The starting design was a 93-residue minibinder that laid its third strand and third helix against a bacterial DUF1931 family protein. Nothing was measured: all structures and effects on binding were computed.

Target: MPVMGTVKFQRFFRAAAGLQVDRNDLKRYTDFIDDKIYDVILIGKASAKANLRDVIEPWDLPITKGLQESIHRFEKLDEEIELQPLLDQLTARPPLDVALSEETEQRLPLIAGGLSVALAHTFVTVEPDRKNPGTAEWNVAFDIFHLLL

Starting design: SLKEELFKIFLFMLFRFFLRFLRESKGGLEESIEAILRFLRRLRRVEVEEDEEGYIEIDLWFNIDGEKRYFNFVAKDEEEFQDYMSDIIKEVN

Backbone model:
């Protein structure tokens, strides 16, 4: 039986890149989001500290031009899909004991959305003829994101 | 049983999908028939269940030249089923 988040996850990846993800992929997807949000916050913490601040502001986060473009694509896609409530839940309790500004907290679900778009496009870029990523394709995508984030 | 009824619903929707696929064939009728036959030959297992909202959840397992492939989706209605199946038949061919 799918949970509500599973259906929205599946519809999102189909809308974003024509991908067919299955319910068994949901856990590795949510683990990926958790891991990358942790990494983003960790860098943001170091940036705030380097500037003698205790509170992470949005400009402390390592948002590249590509990720910002992916965030914009996410916002447009999500008008119909409504994946953001799942991402709100995933990003509501950051894994670090850190102080985030209200604006920074509000950006985390959008950053997660941008990462999701980037992940979907990564699958298509690496293996354009396969729209149904299996374990090997997920692992390759994760390895790529490990190199870049 | 509920499982048997859901499977019959799946078979009925699948049959209608094949009819639509044949009607809309752009590569020629013979190619479309071959795509359906490959789909059927490669399909190894089907599970059909009802989700918490009463929608139909479908699991399909294929063997494509020795590679095992798995697809899973939930269809709220027949139109969504047709859309998923259009993508899946391309993927398994």
């Amino acid at each position: 039986m799918p949970v509500m988040g599973t259906v929205k996850f599946q519809r999102f990846f189909r809308a974003a890149a024509g991908l067919q993800v299955d319910r068994n992929d949901l856990k590795r997807y949510t683990d990926f989001i958790d891991d990358k949000i942790y990494d983003v916050i960790l860098i943001g913490k170091a940036s705030a500290k380097a500037n003698l601040r205790d509170v992470i502001e949005p400009w402390d986060l390592p948002i590249t031009k590509g990720l910002q473009e992916s965030i914009h694509r996410f916002e447009k896609l999500d008008e119909e899909i409504e994946l953001q409530p799942l991402l709100d839940q995933l990003t509501a309790r950051p894994p670090l004991d850190v102080a985030l500004s209200e604006e920074t907290e509000q950006r985390l679900p959008l950053i997660a959305g941008g990462l999701s778009v980037a992940l979907a496009h990564t699958f298509v870029t690496v293996e354009p003829d396969r729209k149904n990523p299996g374990t090997a394709e997920w692992n390759v995508a994760f390895d790529i994101f490990h190199l870049l984030l | 049983s509920l499982k048997e009824e859901l499977f019959k619903i799946f078979l009925f929707m699948l049959f209608r999908f094949f009819l639509r696929f044949l009607r809309e064939s752009k590569g020629g009728l013979e190619e479309s028939i071959e795509a359906i036959l490959r789909f059927l030959r490669r399909l190894r297992r089907v599970e059909v269940e009802e989700d918490e909202e009463g929608y139909i959840e479908i699991d399909l397992w294929f063997n494509i030249d020795g590679e095992k492939r798995y697809f899973n989706f939930v269809a709220k209605d027949e139109e969504e089923f047709q859309d998923y199946m259009s993508d899946i038949i391309k993927e398994v061919n």

Along that strand, binder Asn72 hydrogen-bonded to target Gln10 and Arg23. From the helix, binder Tyr84 rested against target Arg14 and Gln20, while acidic binder residues paired with target Arg11, Arg23 and Arg130. Each mutant was made from the best design so far, called the parent.

## Position 73

With the parent as the baseline, swapping phenylalanine 73 to isoleucine lowered predicted affinity. Phe73 had only grazed target Gln10, yet the mutant could not be placed reliably. That slight contact did not explain the loss.

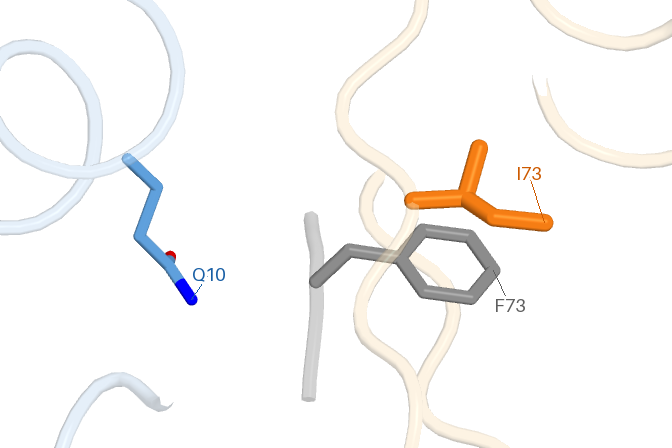
Phenylalanine 73 to isoleucine near target Gln10, with the old side chain gray, the new one orange and the target blue. Only one of the repeated predictions is pictured each time, with dashes for its possible hydrogen bonds; the text counts only contacts that most of the models share.

## Position 88

Isoleucine 88 to glutamine was an affinity-reducing change in the model. Ile88, on the third helix, had brushed target Gln20, and the mutant had no dependable placement. A polar amide may have disturbed the helix's packing.

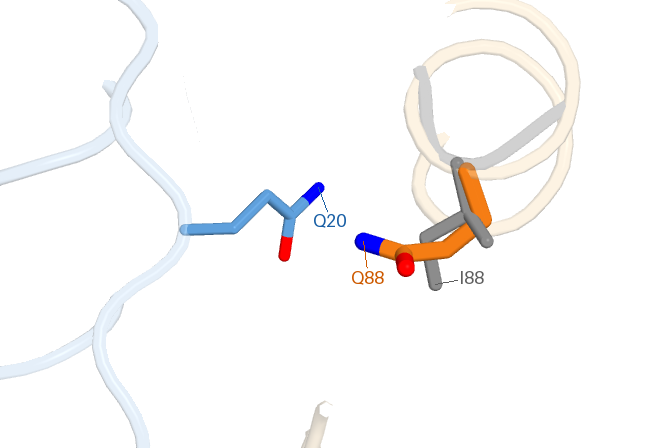
Isoleucine 88 to glutamine, overlaid on the parent's pose near target Gln20.

## Position 74

Our model suggested that valine 74 to proline enhanced recognition of the target. Valine had touched target Val7; the proline ring also reached Gln10. Binder Tyr55 gained contacts with target Val7 and Arg11, although some binder contacts with target Arg130 and Asn132 disappeared. The rigid ring may have seated the third strand better. Pro74 was carried forward.

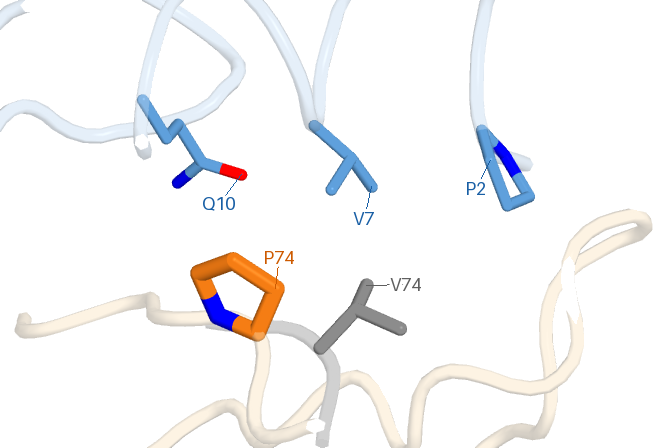
Valine 74 to proline, with target Pro2, Val7 and Gln10.

## Positions 57 and 69

Put simply, glutamate 57 to tyrosine with arginine 69 to isoleucine was predicted to make the binder stick far less tightly. Glu57 had skimmed the target, while Arg69 had hydrogen-bonded to target Asn132 despite the like charge of nearby Arg130. No convincing complex emerged, and either added bulk or the lost bond could have been responsible.

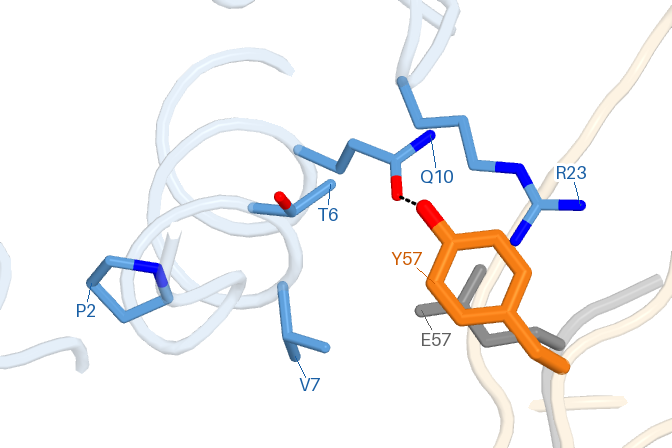
Glutamate 57 to tyrosine, with target Val7, Gln10 and Arg23.

## Positions 49 and 57

The binder bearing glutamate 49 to serine and glutamate 57 to glutamine was expected to engage the target about as tightly as the parent. Both positions met target Arg23 only lightly, before and after, so their charges apparently mattered little here. The parent was retained.

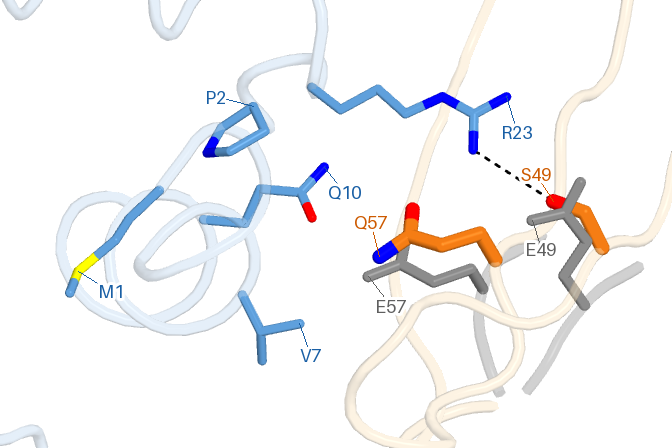
Glutamate 49 to serine and glutamate 57 to glutamine, with target Val7, Gln10 and Arg23.

## Positions 52 and 87

Glutamate 52 to valine with aspartate 87 to tryptophan was likely a large setback, leaving no reliable docking. Loop residue Glu52 had lacked a steady partner, but Asp87 had formed salt bridges with target Arg14 and Lys131. Losing those to a bulky, neutral ring was the more plausible cause.

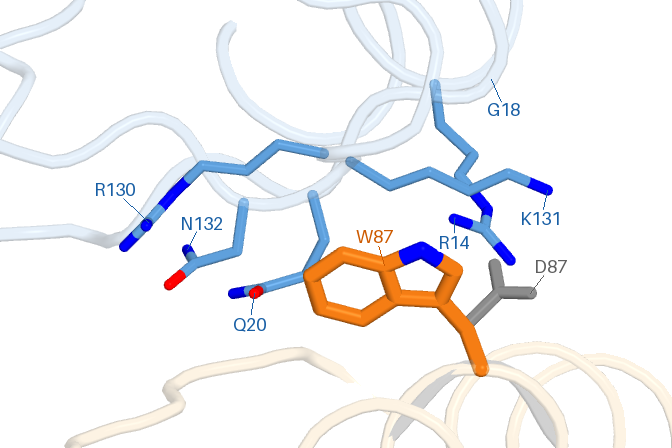
Aspartate 87 to tryptophan, overlaid on the parent's pose near target Arg14 and Lys131.

## Positions 71 and 87

Relative to the parent, phenylalanine 71 to aspartate with aspartate 87 to isoleucine sharply lowered computed affinity, and the binder's placement became uncertain. The swaps removed both a ring lying against target Asn132 and the charge pairing with target Arg14 and Lys131, so their costs could not be separated.

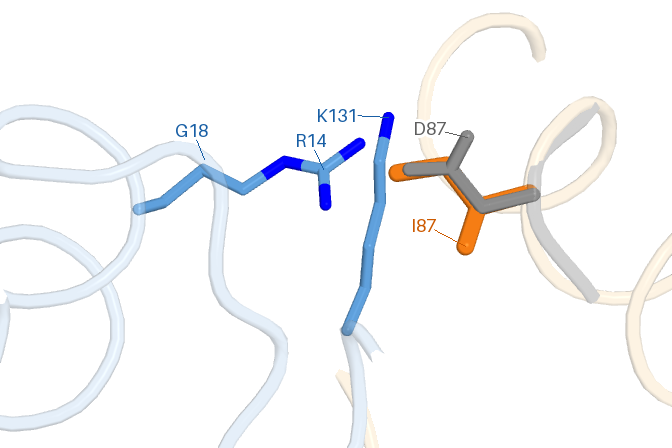
Aspartate 87 to isoleucine, overlaid on the parent's pose near target Arg14 and Lys131.

## Position 84

Tyrosine 84 to glutamine was modelled as a strongly affinity-reducing change, with no settled complex. The ring had lain against target Arg14 and Gln20. Glutamine can hydrogen-bond, but probably could not replace that broad, flat packing surface.

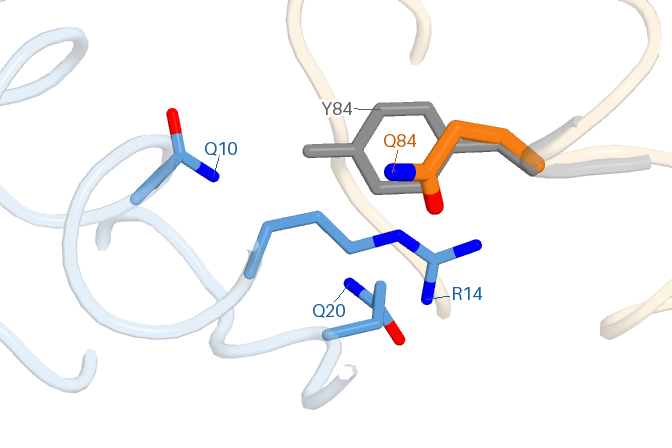
Tyrosine 84 to glutamine, overlaid on the parent's pose near target Arg14 and Gln20.

## Position 72

The model suggested that asparagine 72 to serine improved recognition. Serine kept the backbone hydrogen bonds to target Gln10, Gln20 and Asp22, along with asparagine's other contacts. Binder Asp51, Glu52 and Glu53 newly reached target Val7, Gly5 and Lys8, respectively, while binder Tyr55 let go. The smaller side chain perhaps allowed a better seating, and Ser72 was kept.

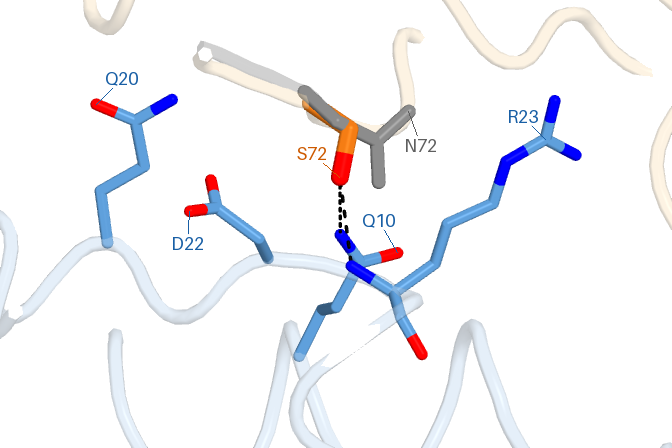
Asparagine 72 to serine, with target Gln10, Gln20, Asp22 and Arg23.

## Positions 50 and 53

Glutamate 50 to glutamine with glutamate 53 to aspartate was predicted to make the binder stick more tightly. Position 50 had no lasting target contact either way, and the shorter Asp53 gave up salt bridges to target Lys8 and Arg11. Binder Tyr55, however, returned to target Val7 and Arg11, possibly outweighing that loss. Both swaps entered the parent.

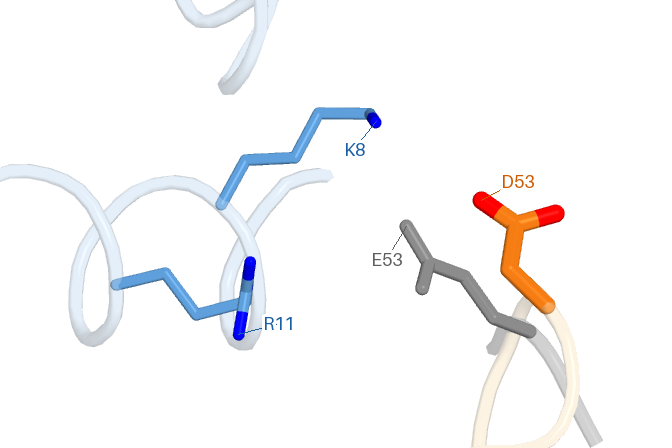
Glutamate 53 to aspartate, with target Lys8 and Arg11.

## Positions 59 and 70

The binder bearing aspartate 59 to tryptophan and tyrosine 70 to aspartate was expected to engage the target far less tightly. Trp59 lay against target Arg23 and Asn24 but forfeited the salt bridge to Arg23. Asp70 put a negative charge beside target Asp22, where the ring had rested. Lost attraction and new repulsion may both have contributed.

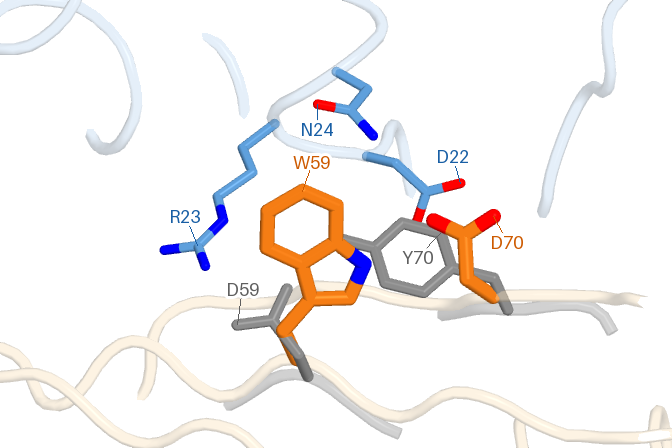
Aspartate 59 to tryptophan and tyrosine 70 to aspartate, with target Asp22, Arg23 and Asn24.

## Positions 83 and 91

Aspartate 83 to glutamine with glutamate 91 to arginine was likely a major setback, and gave no trustworthy complex. Asp83 had paired with target Arg14, while Glu91 had grazed target Asp129 and Lys131. Making this helix more positive probably suited the largely basic surface poorly.

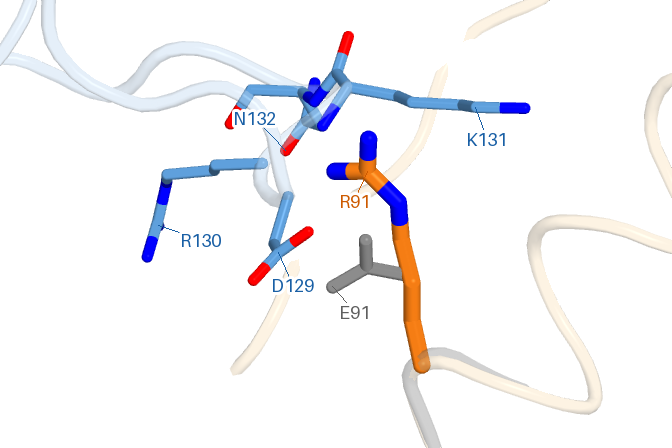
Glutamate 91 to arginine, overlaid on the parent's pose near target Asp129, Arg130 and Lys131.

## Positions 15 and 74

Against the parent, phenylalanine 15 to glutamate with proline 74 to valine greatly lowered predicted affinity, leaving the docking unresolved. Pro74 had fitted against target Val7 and Gln10, whereas Phe15 had no regular target contact. Since valine had allowed docking in the starting design, the new charge in the first helix may also have hurt, perhaps through the fold.

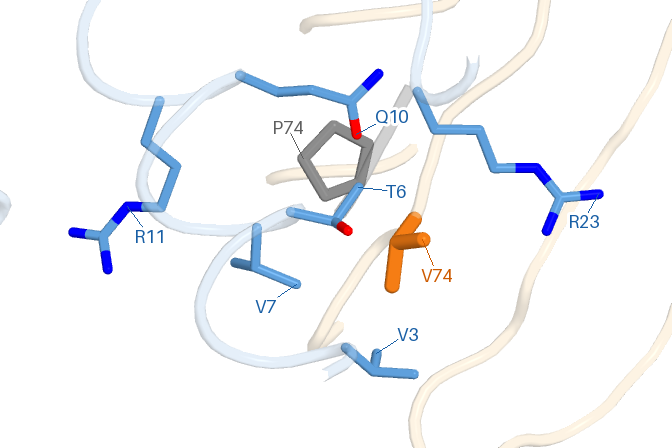
Proline 74 to valine, with target Val7 and Gln10.

## Position 70

Tyrosine 70 to threonine was computed to be an affinity-reducing change. Tyrosine had pressed against target Asp22, which threonine scarcely reached. A new hydrogen bond from binder Glu91 to the backbone of target Lys131 apparently did not compensate for the missing ring.

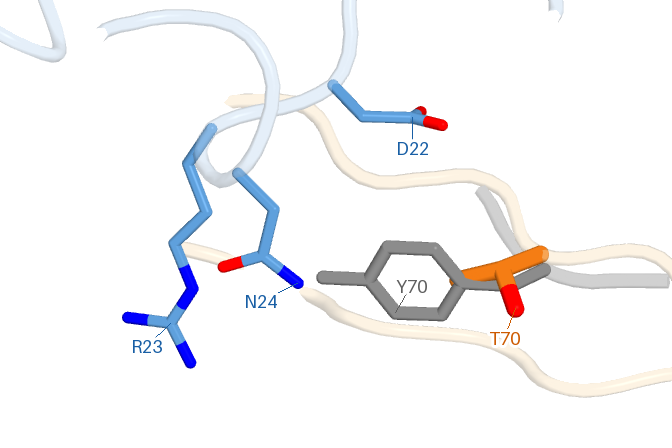
Tyrosine 70 to threonine, with target Asp22, Arg23 and Asn24.

## Positions 57 and 71

Our model suggested that glutamate 57 to leucine with phenylalanine 71 to histidine enhanced recognition. Leu57 gave up contacts with target Gln10 and Arg23 and merely brushed Val7. His71 preserved ring packing against target Gln20 and Asn132 and added a hydrogen bond to Gln20, while binder Glu91 bonded to the target backbone at Lys131 and Asn132. Both swaps were kept, with histidine the likelier contributor.

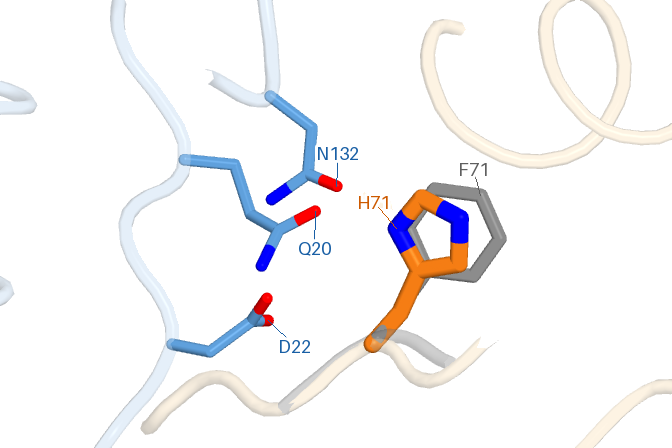
Phenylalanine 71 to histidine, with target Gln20, Asp22 and Asn132.

## Positions 44 and 71

Put simply, arginine 44 to glutamate with histidine 71 to phenylalanine made the modelled binder stick less tightly. Neither residue at position 44 held the target. Phe71 kept the packing but lost the hydrogen bond to target Gln20, supporting a role for histidine without isolating it.

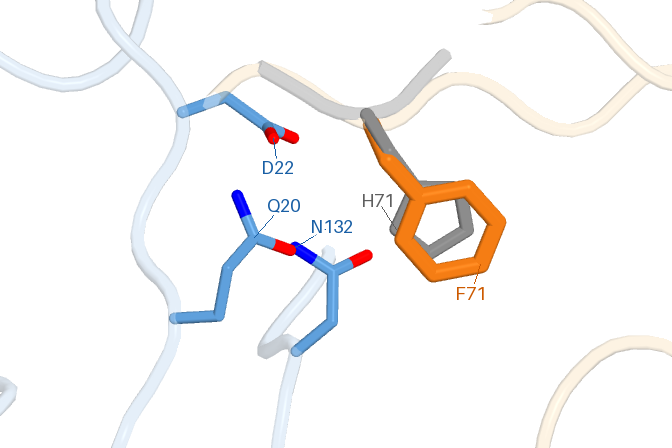
Histidine 71 to phenylalanine, with target Gln20, Asp22 and Asn132.

## Positions 74 and 76

Proline 74 to leucine with lysine 76 to glutamate was likely a severe setback, with no clear binding arrangement. Leucine may have fitted poorly where compact proline met target Val7 and Gln10. Loop residue Lys76 had no persistent target contact, but its charge reversal could also have mattered.

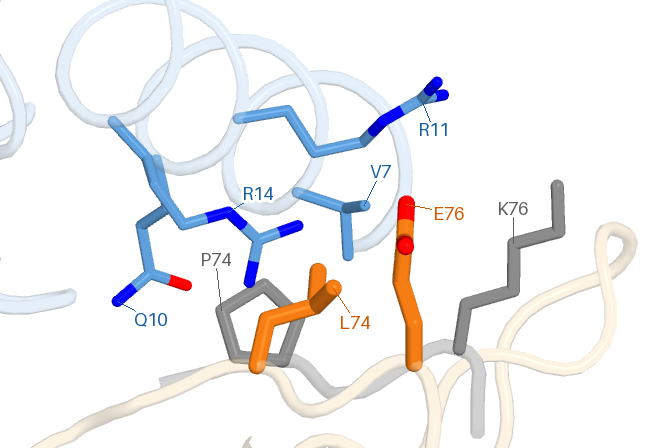
Proline 74 to leucine and lysine 76 to glutamate, with target Val7, Gln10, Arg11 and Arg14.

## The final design

The best design carried Gln50, Asp53, Leu57, His71, Ser72 and Pro74. It was predicted to bind far better than the start, through a confidently modelled interface.

Final design: SLKEELFKIFLFMLFRFFLRFLRESKGGLEESIEAILRFLRRLRRVEVEQDEDGYILIDLWFNIDGEKRYHSFPAKDEEEFQDYMSDIIKEVN

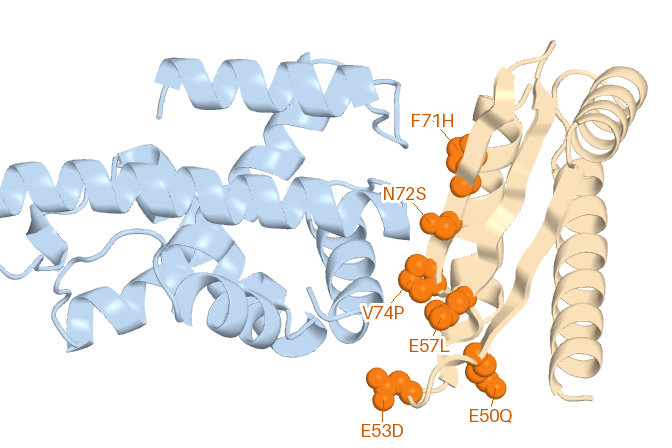
The final complex, with the target pale blue, the binder pale orange and side chains that differ from the start as orange spheres.

The predictions favored a binder strand hydrogen-bonded through its backbone to target Gln10, Gln20 and Asp22. Its preferred side chains were an aromatic ring at 70, probably a hydrogen-bonding ring at 71, a small serine at 72 and proline at 74. On the neighboring strand, Tyr55 covered target Val7 and Arg11, and Asp59 paired with target Arg23.

On the binder's third helix, they favored aromatic Tyr84 among acids: Glu80 facing target Arg11, Asp83 and Asp87 facing target Arg14, and Glu91 reaching the backbone of target Lys131 and Asn132. They argued against trading the rings at binder positions 70 and 84 for smaller polar groups. Less directly, the paired swaps warned against stripping acids from that helix or placing a negative charge beside target Asp22.